The target is a PilZ domain-containing protein from Terrihabitans, possibly just one domain of it. Its site is a set of strands and loops, where arginines surround a hydrophobic patch.

Target sequence: MDPADNKRRSPRMRTMKGASVILPGSASAFSCVMRNLSEHGALVELPSTIGIPGAVILQTQDGTLNRHCRVVWRTEVRLGLEFTD

Starting minibinder, 94 residues: SPYEPIRVFDLKSGNLVVLERSRKTGKFYLNVADPDTMALSDENRVEITKKGSAKHIKELVKKNGLSSSDLKELEKAFDEFLKENPDIAKALAQ

Modelled complex:
Amino acid sequence: MDPADNKRRSPRMRTMKGASVILPGSASAFSCVMRNLSEHGALVELPSTIGIPGAVILQTQDGTLNRHCRVVWRTEVRLGLEFTD
Amino acid sequence: SPYEPIRVFDLKSGNLVVLERSRKTGKFYLNVADPDTMALSDENRVEITKKGSAKHIKELVKKNGLSSSDLKELEKAFDEFLKENPDIAKALAQ
Repeated sequence: MDPADNKRRSPRMRTMKGASVILPGSASAFSCVMRNLSEHGALVELPSTIGIPGAVILQTQDGTLNRHCRVVWRTEVRLGLEFTD
Repeated sequence: SPYEPIRVFDLKSGNLVVLERSRKTGKFYLNVADPDTMALSDENRVEITKKGSAKHIKELVKKNGLSSSDLKELEKAFDEFLKENPDIAKALAQ
């Protein structure tokens, strides 16, 4: 293994968990798939990122994760989330 | 942000490479999301063109401390992405 292969200090794990993006101050929740998880953030995939505000709650269906997040960036179908709690 | 994220390359290592397009110039860039904050920072960004893509991907990998296996995976994924997205490939060639 190339020593450079391990330079990242915060390992990020590929995953495929059902989750919800919950909009604070609203009844709205959007189903998503959590594709990638680290200690400090997550990558989620949705059918569309239209209407997702800059602050959300990420909650996995299995109940193992419930975090307040800032949307750091987005594509049409992906959100890069930083945990803020 | 002056850069629009277009596509995420979710590498087996867990590193996230993001294709961005400048809102001002229309030029394309690759970036790497910070593993701690998810941030797409200016110091990690590398301009990418169609002709220079092999060089630019190597530069991205070196600049961001990615592995040789990440390099090989990204080269393959980027080539496949361009084949699947000819409009973007055309824009990158300009």

The target's W73 and L43 form the patch, with R12, R14, R35 and R78 around it. The binder meets them mainly through two strands and a loop. All structures and outcomes here are computed, not measured. Each candidate is compared with the template, the best design so far.

The binder is altered by E75→I, and its predicted grip stays about the same. This position in its second helix makes no steady target contact, whether charged or hydrophobic.

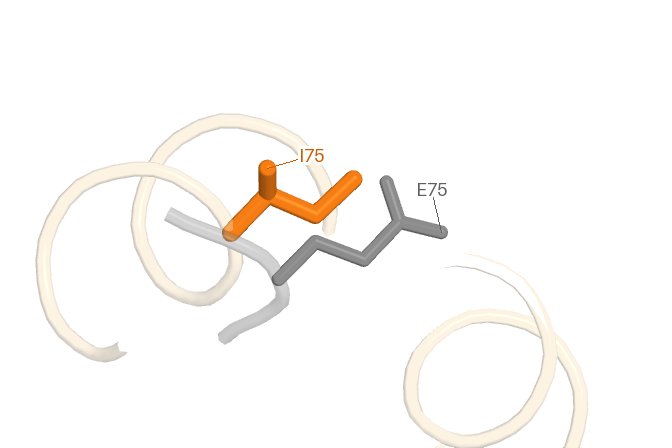
E75→I, with no target residue near enough to draw; close-ups show old side chains in gray, new ones in orange and target residues in blue. Dashes in these pictures mark polar contacts in a single prediction; the description keeps to bonds found in a majority of the models.

Should the binder carry P35→Y, its affinity is expected to hold steady. The loop proline touches target S10 and hydrogen-bonds through its backbone to R12 and S38. Tyrosine adds packing against P11 and R12 but gives up the S38 bond, apparently an even trade.

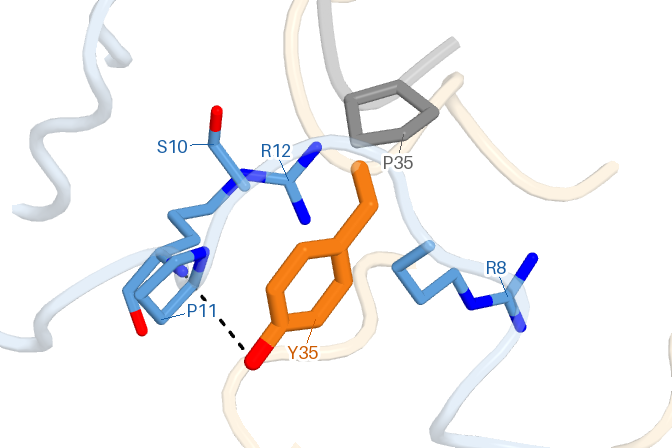
P35→Y beside target R8, S10, P11 and R12.

With P5→I + D10→E + M38→F, predicted affinity falls. The binder shifts: I5 keeps target W73 but trades R74 for T75, and E10 pairs with target R35 and R78. Flexible M38 had packed against target V72, W73 and G80, whereas the rigid phenylalanine lies toward N36, G41 and A42. This candidate alone cannot assign the blame.

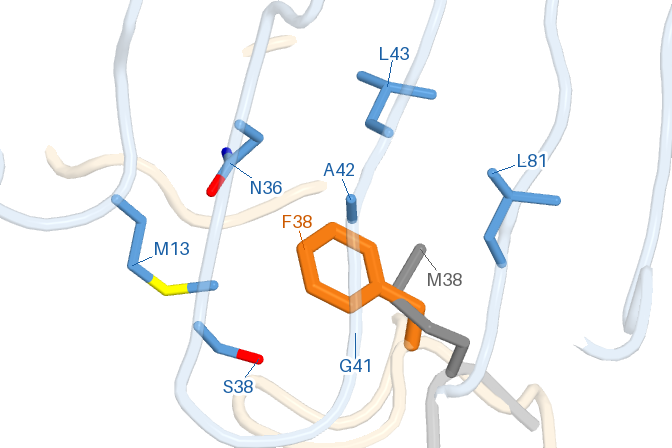
M38→F among target N36, G41, A42 and L43.

D10→E alone raises predicted binding. In the binder's first strand, aspartate formed a salt bridge with target R14. Glutamate, one methylene longer, instead bridges R35 and R78 and packs against R35 and L43. Its reach probably explains the gain, and the previous loss now points to P5→I, M38→F or both. This candidate becomes the template.

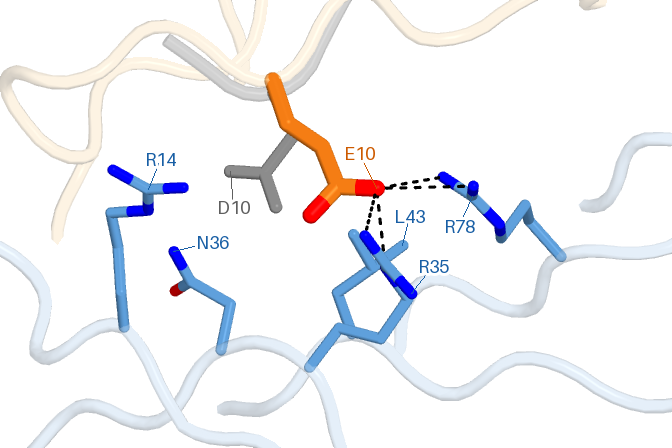
D10→E with target R14, R35, L43 and R78.

Consider E10→P + N15→R + L16→I, which greatly impairs modelled binding. Proline cannot keep the salt bridges and fits poorly in strands. Binder R15 finds no steady partner, I16 exchanges target R12 for N36, and the binder shifts, losing backbone bonds to R12. The missing acid is a plausible cause, though not an isolated one.

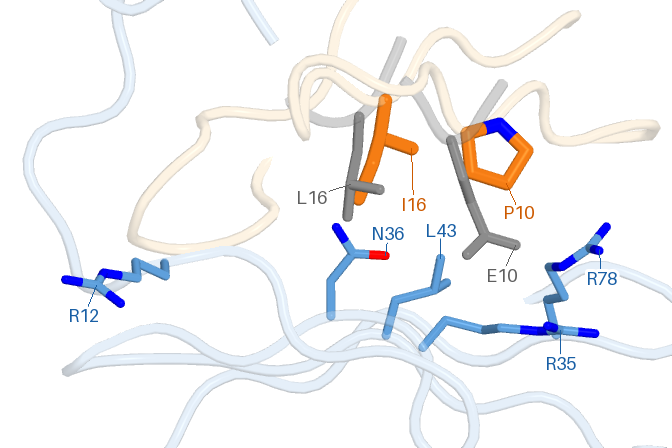
E10→P and L16→I near target R12, R35, L43 and R78.

The binder is altered by E10→Y + N44→Q, and its predicted grip loosens greatly. Tyrosine packs against target R14, R35 and N36 and hydrogen-bonds to the latter two, but is uncharged. Binder position 44 had only grazed the target, so the likelier lesson is that these contacts cannot replace the salt bridges.

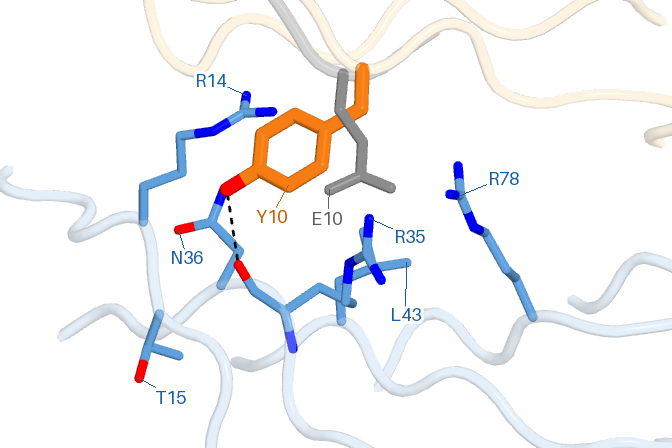
E10→Y beside target R14, R35, N36 and R78.

Should the binder carry R7→H + N15→D, its affinity is expected to rise. Position 7 only brushes target T75 either way. In the second strand, N15 grazed target R9, while D15 forms a salt bridge with R8. Both substitutions make the binder less positive, which may suit so basic a site. Both enter the template.

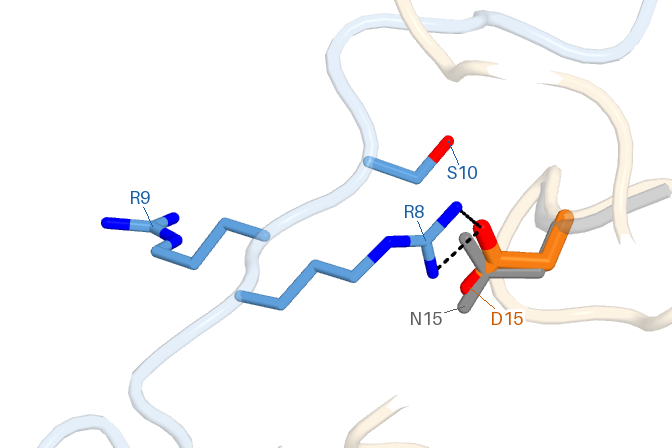
N15→D near target R8, R9 and S10.

When E4→L + A33→P + S53→A go into the binder, predicted affinity rises. Positions 4 and 53 make no steady target contact. In the loop, A33 skimmed target W73, whereas P33 packs against it, and binder D36 gains hydrogen bonds to target S38 and the E39 backbone. Proline sits well on aromatic rings and may stiffen the loop, though its share is untested. All three are carried forward.

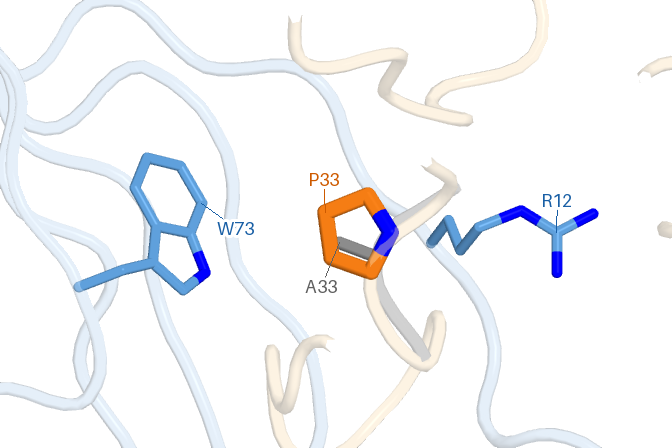
A33→P with target R12 and W73.

G14→W lowers predicted binding. This second-strand position keeps its backbone bond to target N36, and the indole adds packing against target R12, M13 and R14. However, binder D36 loses its new hydrogen bonds. The contacts do not settle the cause; the backbone here may simply prefer glycine's freedom.

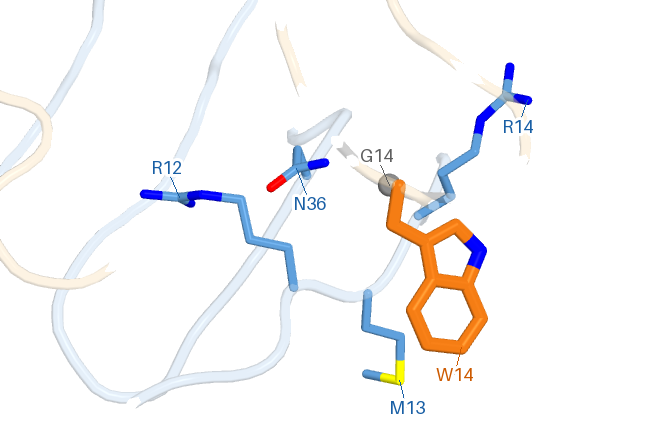
G14→W against target R12, M13, R14 and N36.

Consider L11→F + D36→E + A39→I, which leaves modelled binding about level. Position 11 still only grazes target R14. Binder D36 had hydrogen-bonded along the target's S38–G41 turn, and the longer glutamate keeps only part of that network. I39 gains packing against target V72, perhaps in compensation.

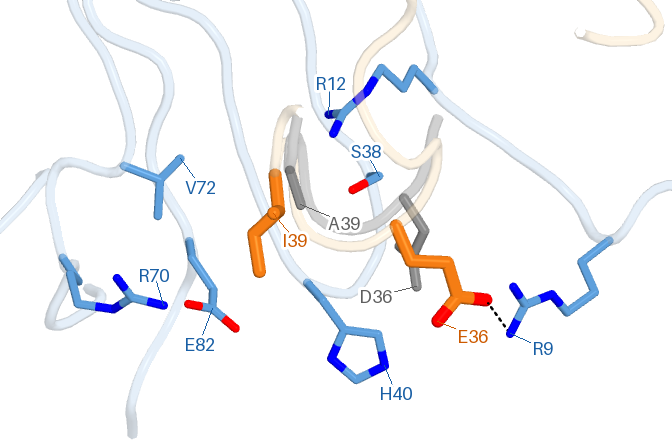
D36→E and A39→I near target S38, H40 and V72.

The binder is altered by D36→E + L40→Q, and its predicted grip loosens greatly. E36 now scarcely reaches target H40. Q40 still lies against target W73, but offers a polar amide where leucine offered hydrocarbon. Since D36→E was just tolerated, suspicion falls on position 40.

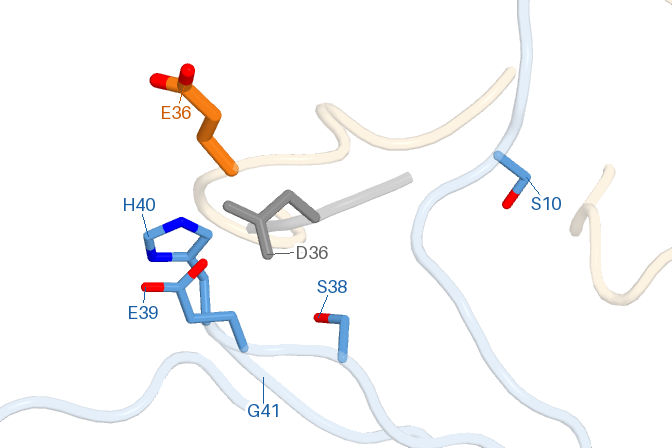
D36→E beside target S38, E39, H40 and G41.

Should the binder carry H7→N + P35→I + D36→E, its affinity is expected to hold steady. Positions 7 and 35 remain peripheral, while E36 packs against target H40 without the aspartate's hydrogen bonds. That network therefore seems dispensable, strengthening the case against L40→Q.

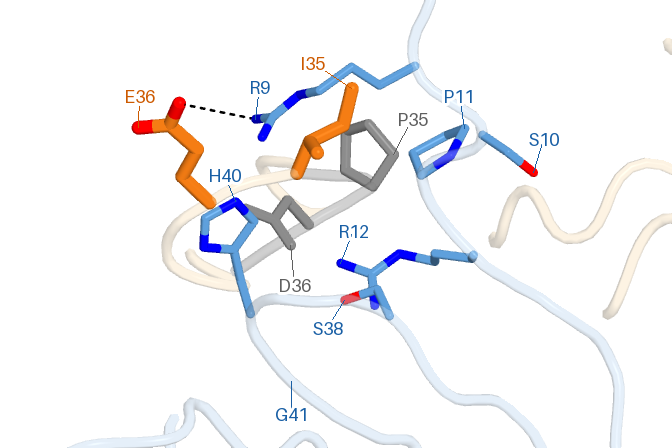
D36→E and P35→I near target R12, S38 and H40.

With I6→Q + P35→D + L40→T, predicted affinity falls steeply. Position 6 remains marginal, and D35 gains a hydrogen bond to the backbone of target R9. The short threonine hardly reaches target W73, and binder P5 loses that ring too. Poorer coverage of the tryptophan is a likely cause.

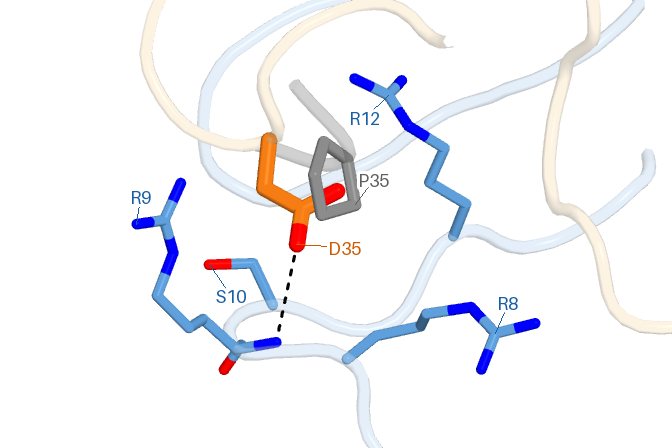
P35→D near target R8, R9, S10 and R12, with the old binder laid onto the new pose.

V8→I + T37→I + L40→M sends predicted binding far down. No reliable bound arrangement emerges, so the new contacts are unknown. In the template, V8 packs against target W73 and R78, T37 against E82, and L40 against W73. All three replacements are hydrophobic, suggesting that shape matters as well.

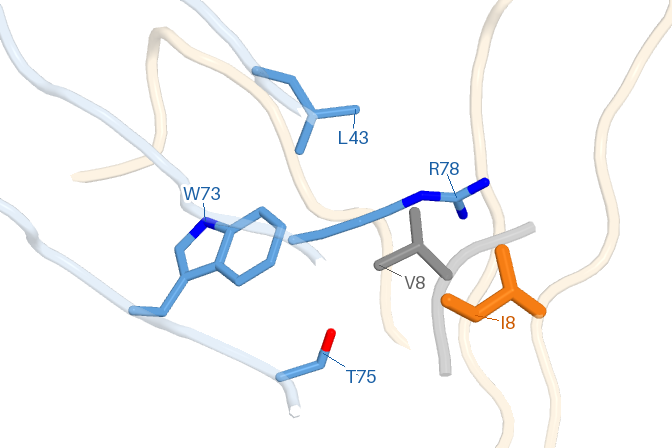
V8→I with target L43, W73, T75 and R78.

Consider L11→Q, which scarcely moves modelled binding. Like leucine and phenylalanine, glutamine only brushes target R14. Binder D36 again loses some hydrogen bonds without evident cost.

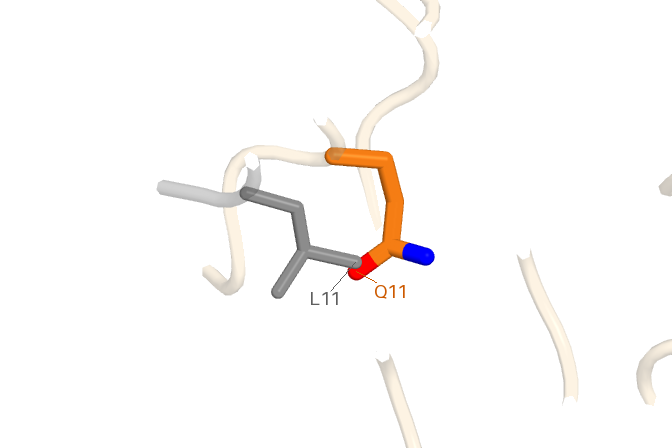
L11→Q, with no target residue near enough to draw.

The binder is altered by V8→E + E10→L + L11→Y, and its predicted grip loosens greatly. The complex cannot be placed with confidence. Position 11 has been permissive, so the likelier causes are a charge where valine met target W73 and the loss of the acid that paired with target R35 and R78.

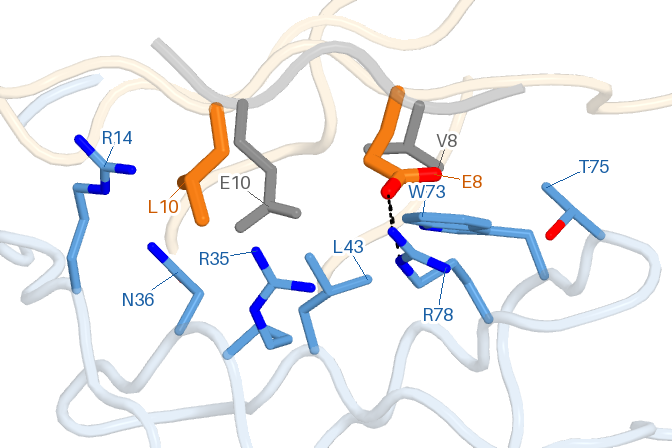
E10→L and V8→E near target R35, L43, W73 and R78.

Should the binder carry T37→N + L40→N, its affinity is expected to fall steeply. Again the model finds no dependable placement. Small polar amides replace the residues that packed against target E82 and W73. The result fits a need for leucine at 40, although T37→N may contribute.

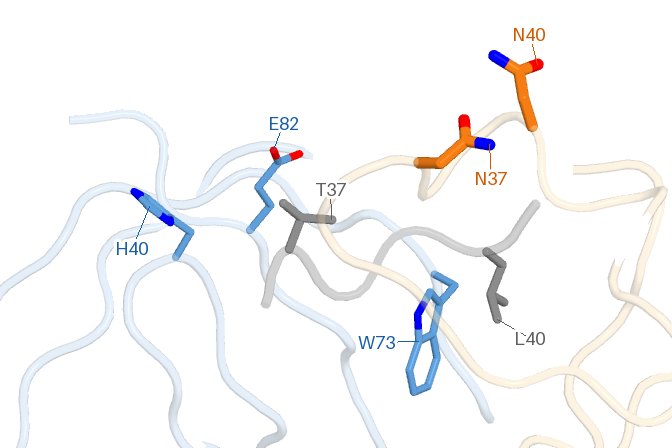
T37→N and L40→N near target H40, W73 and E82, with the variant laid onto the earlier design's pose.

When V8→L + P33→E go into the binder, predicted affinity falls steeply. The bound position is uncertain here too. Both original residues packed against target W73; leucine may crowd it, while glutamate brings charge to its nonpolar face. Either could be responsible.

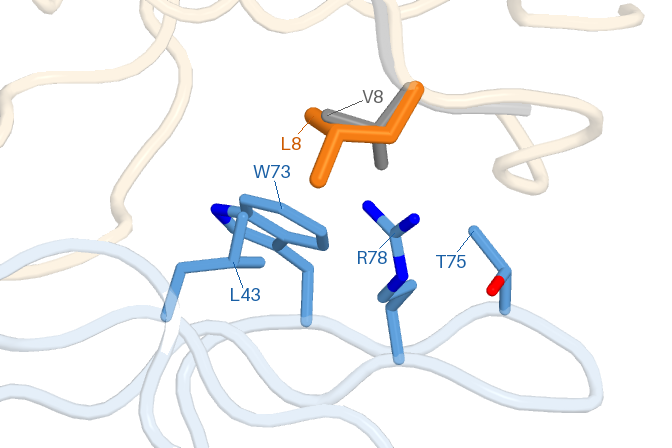
V8→L near target L43, W73, T75 and R78, with the variant laid onto the earlier design's pose.

The best design carries E4→L + R7→H + D10→E + N15→D + A33→P + S53→A. It is predicted to bind far better than the start, with a confidently modelled interface.

Final sequence: SPYLPIHVFELKSGDLVVLERSRKTGKFYLNVPDPDTMALSDENRVEITKKGAAKHIKELVKKNGLSSSDLKELEKAFDEFLKENPDIAKALAQ

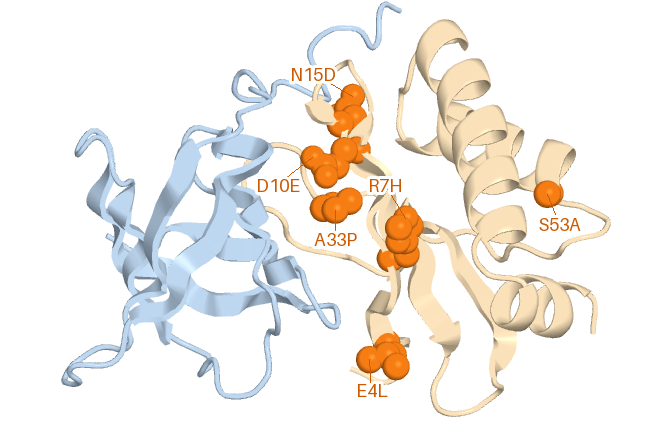
The final complex, with the target pale blue, the binder pale orange and side chains that differ from the start as orange spheres.

The predictions favor a binder that surrounds target W73 with closely fitted nonpolar side chains: P5, V8, V18, P33, M38 and L40. M38 also covers target L43 and bonds through its backbone to W73. Every candidate replacing V8 or L40 fares far worse, though always with other substitutions present.

They also favor acids that reach the target's arginines. Binder E10, bridging R35 and R78, is the one gain isolated by a single substitution. Binder D15 pairs with target R12 in the final model.

Binder positions 7, 11, 35 and 36 accept some variation. The changes to avoid are loss of the acid at 10, tryptophan in place of G14, and polar or reshaped side chains against target W73.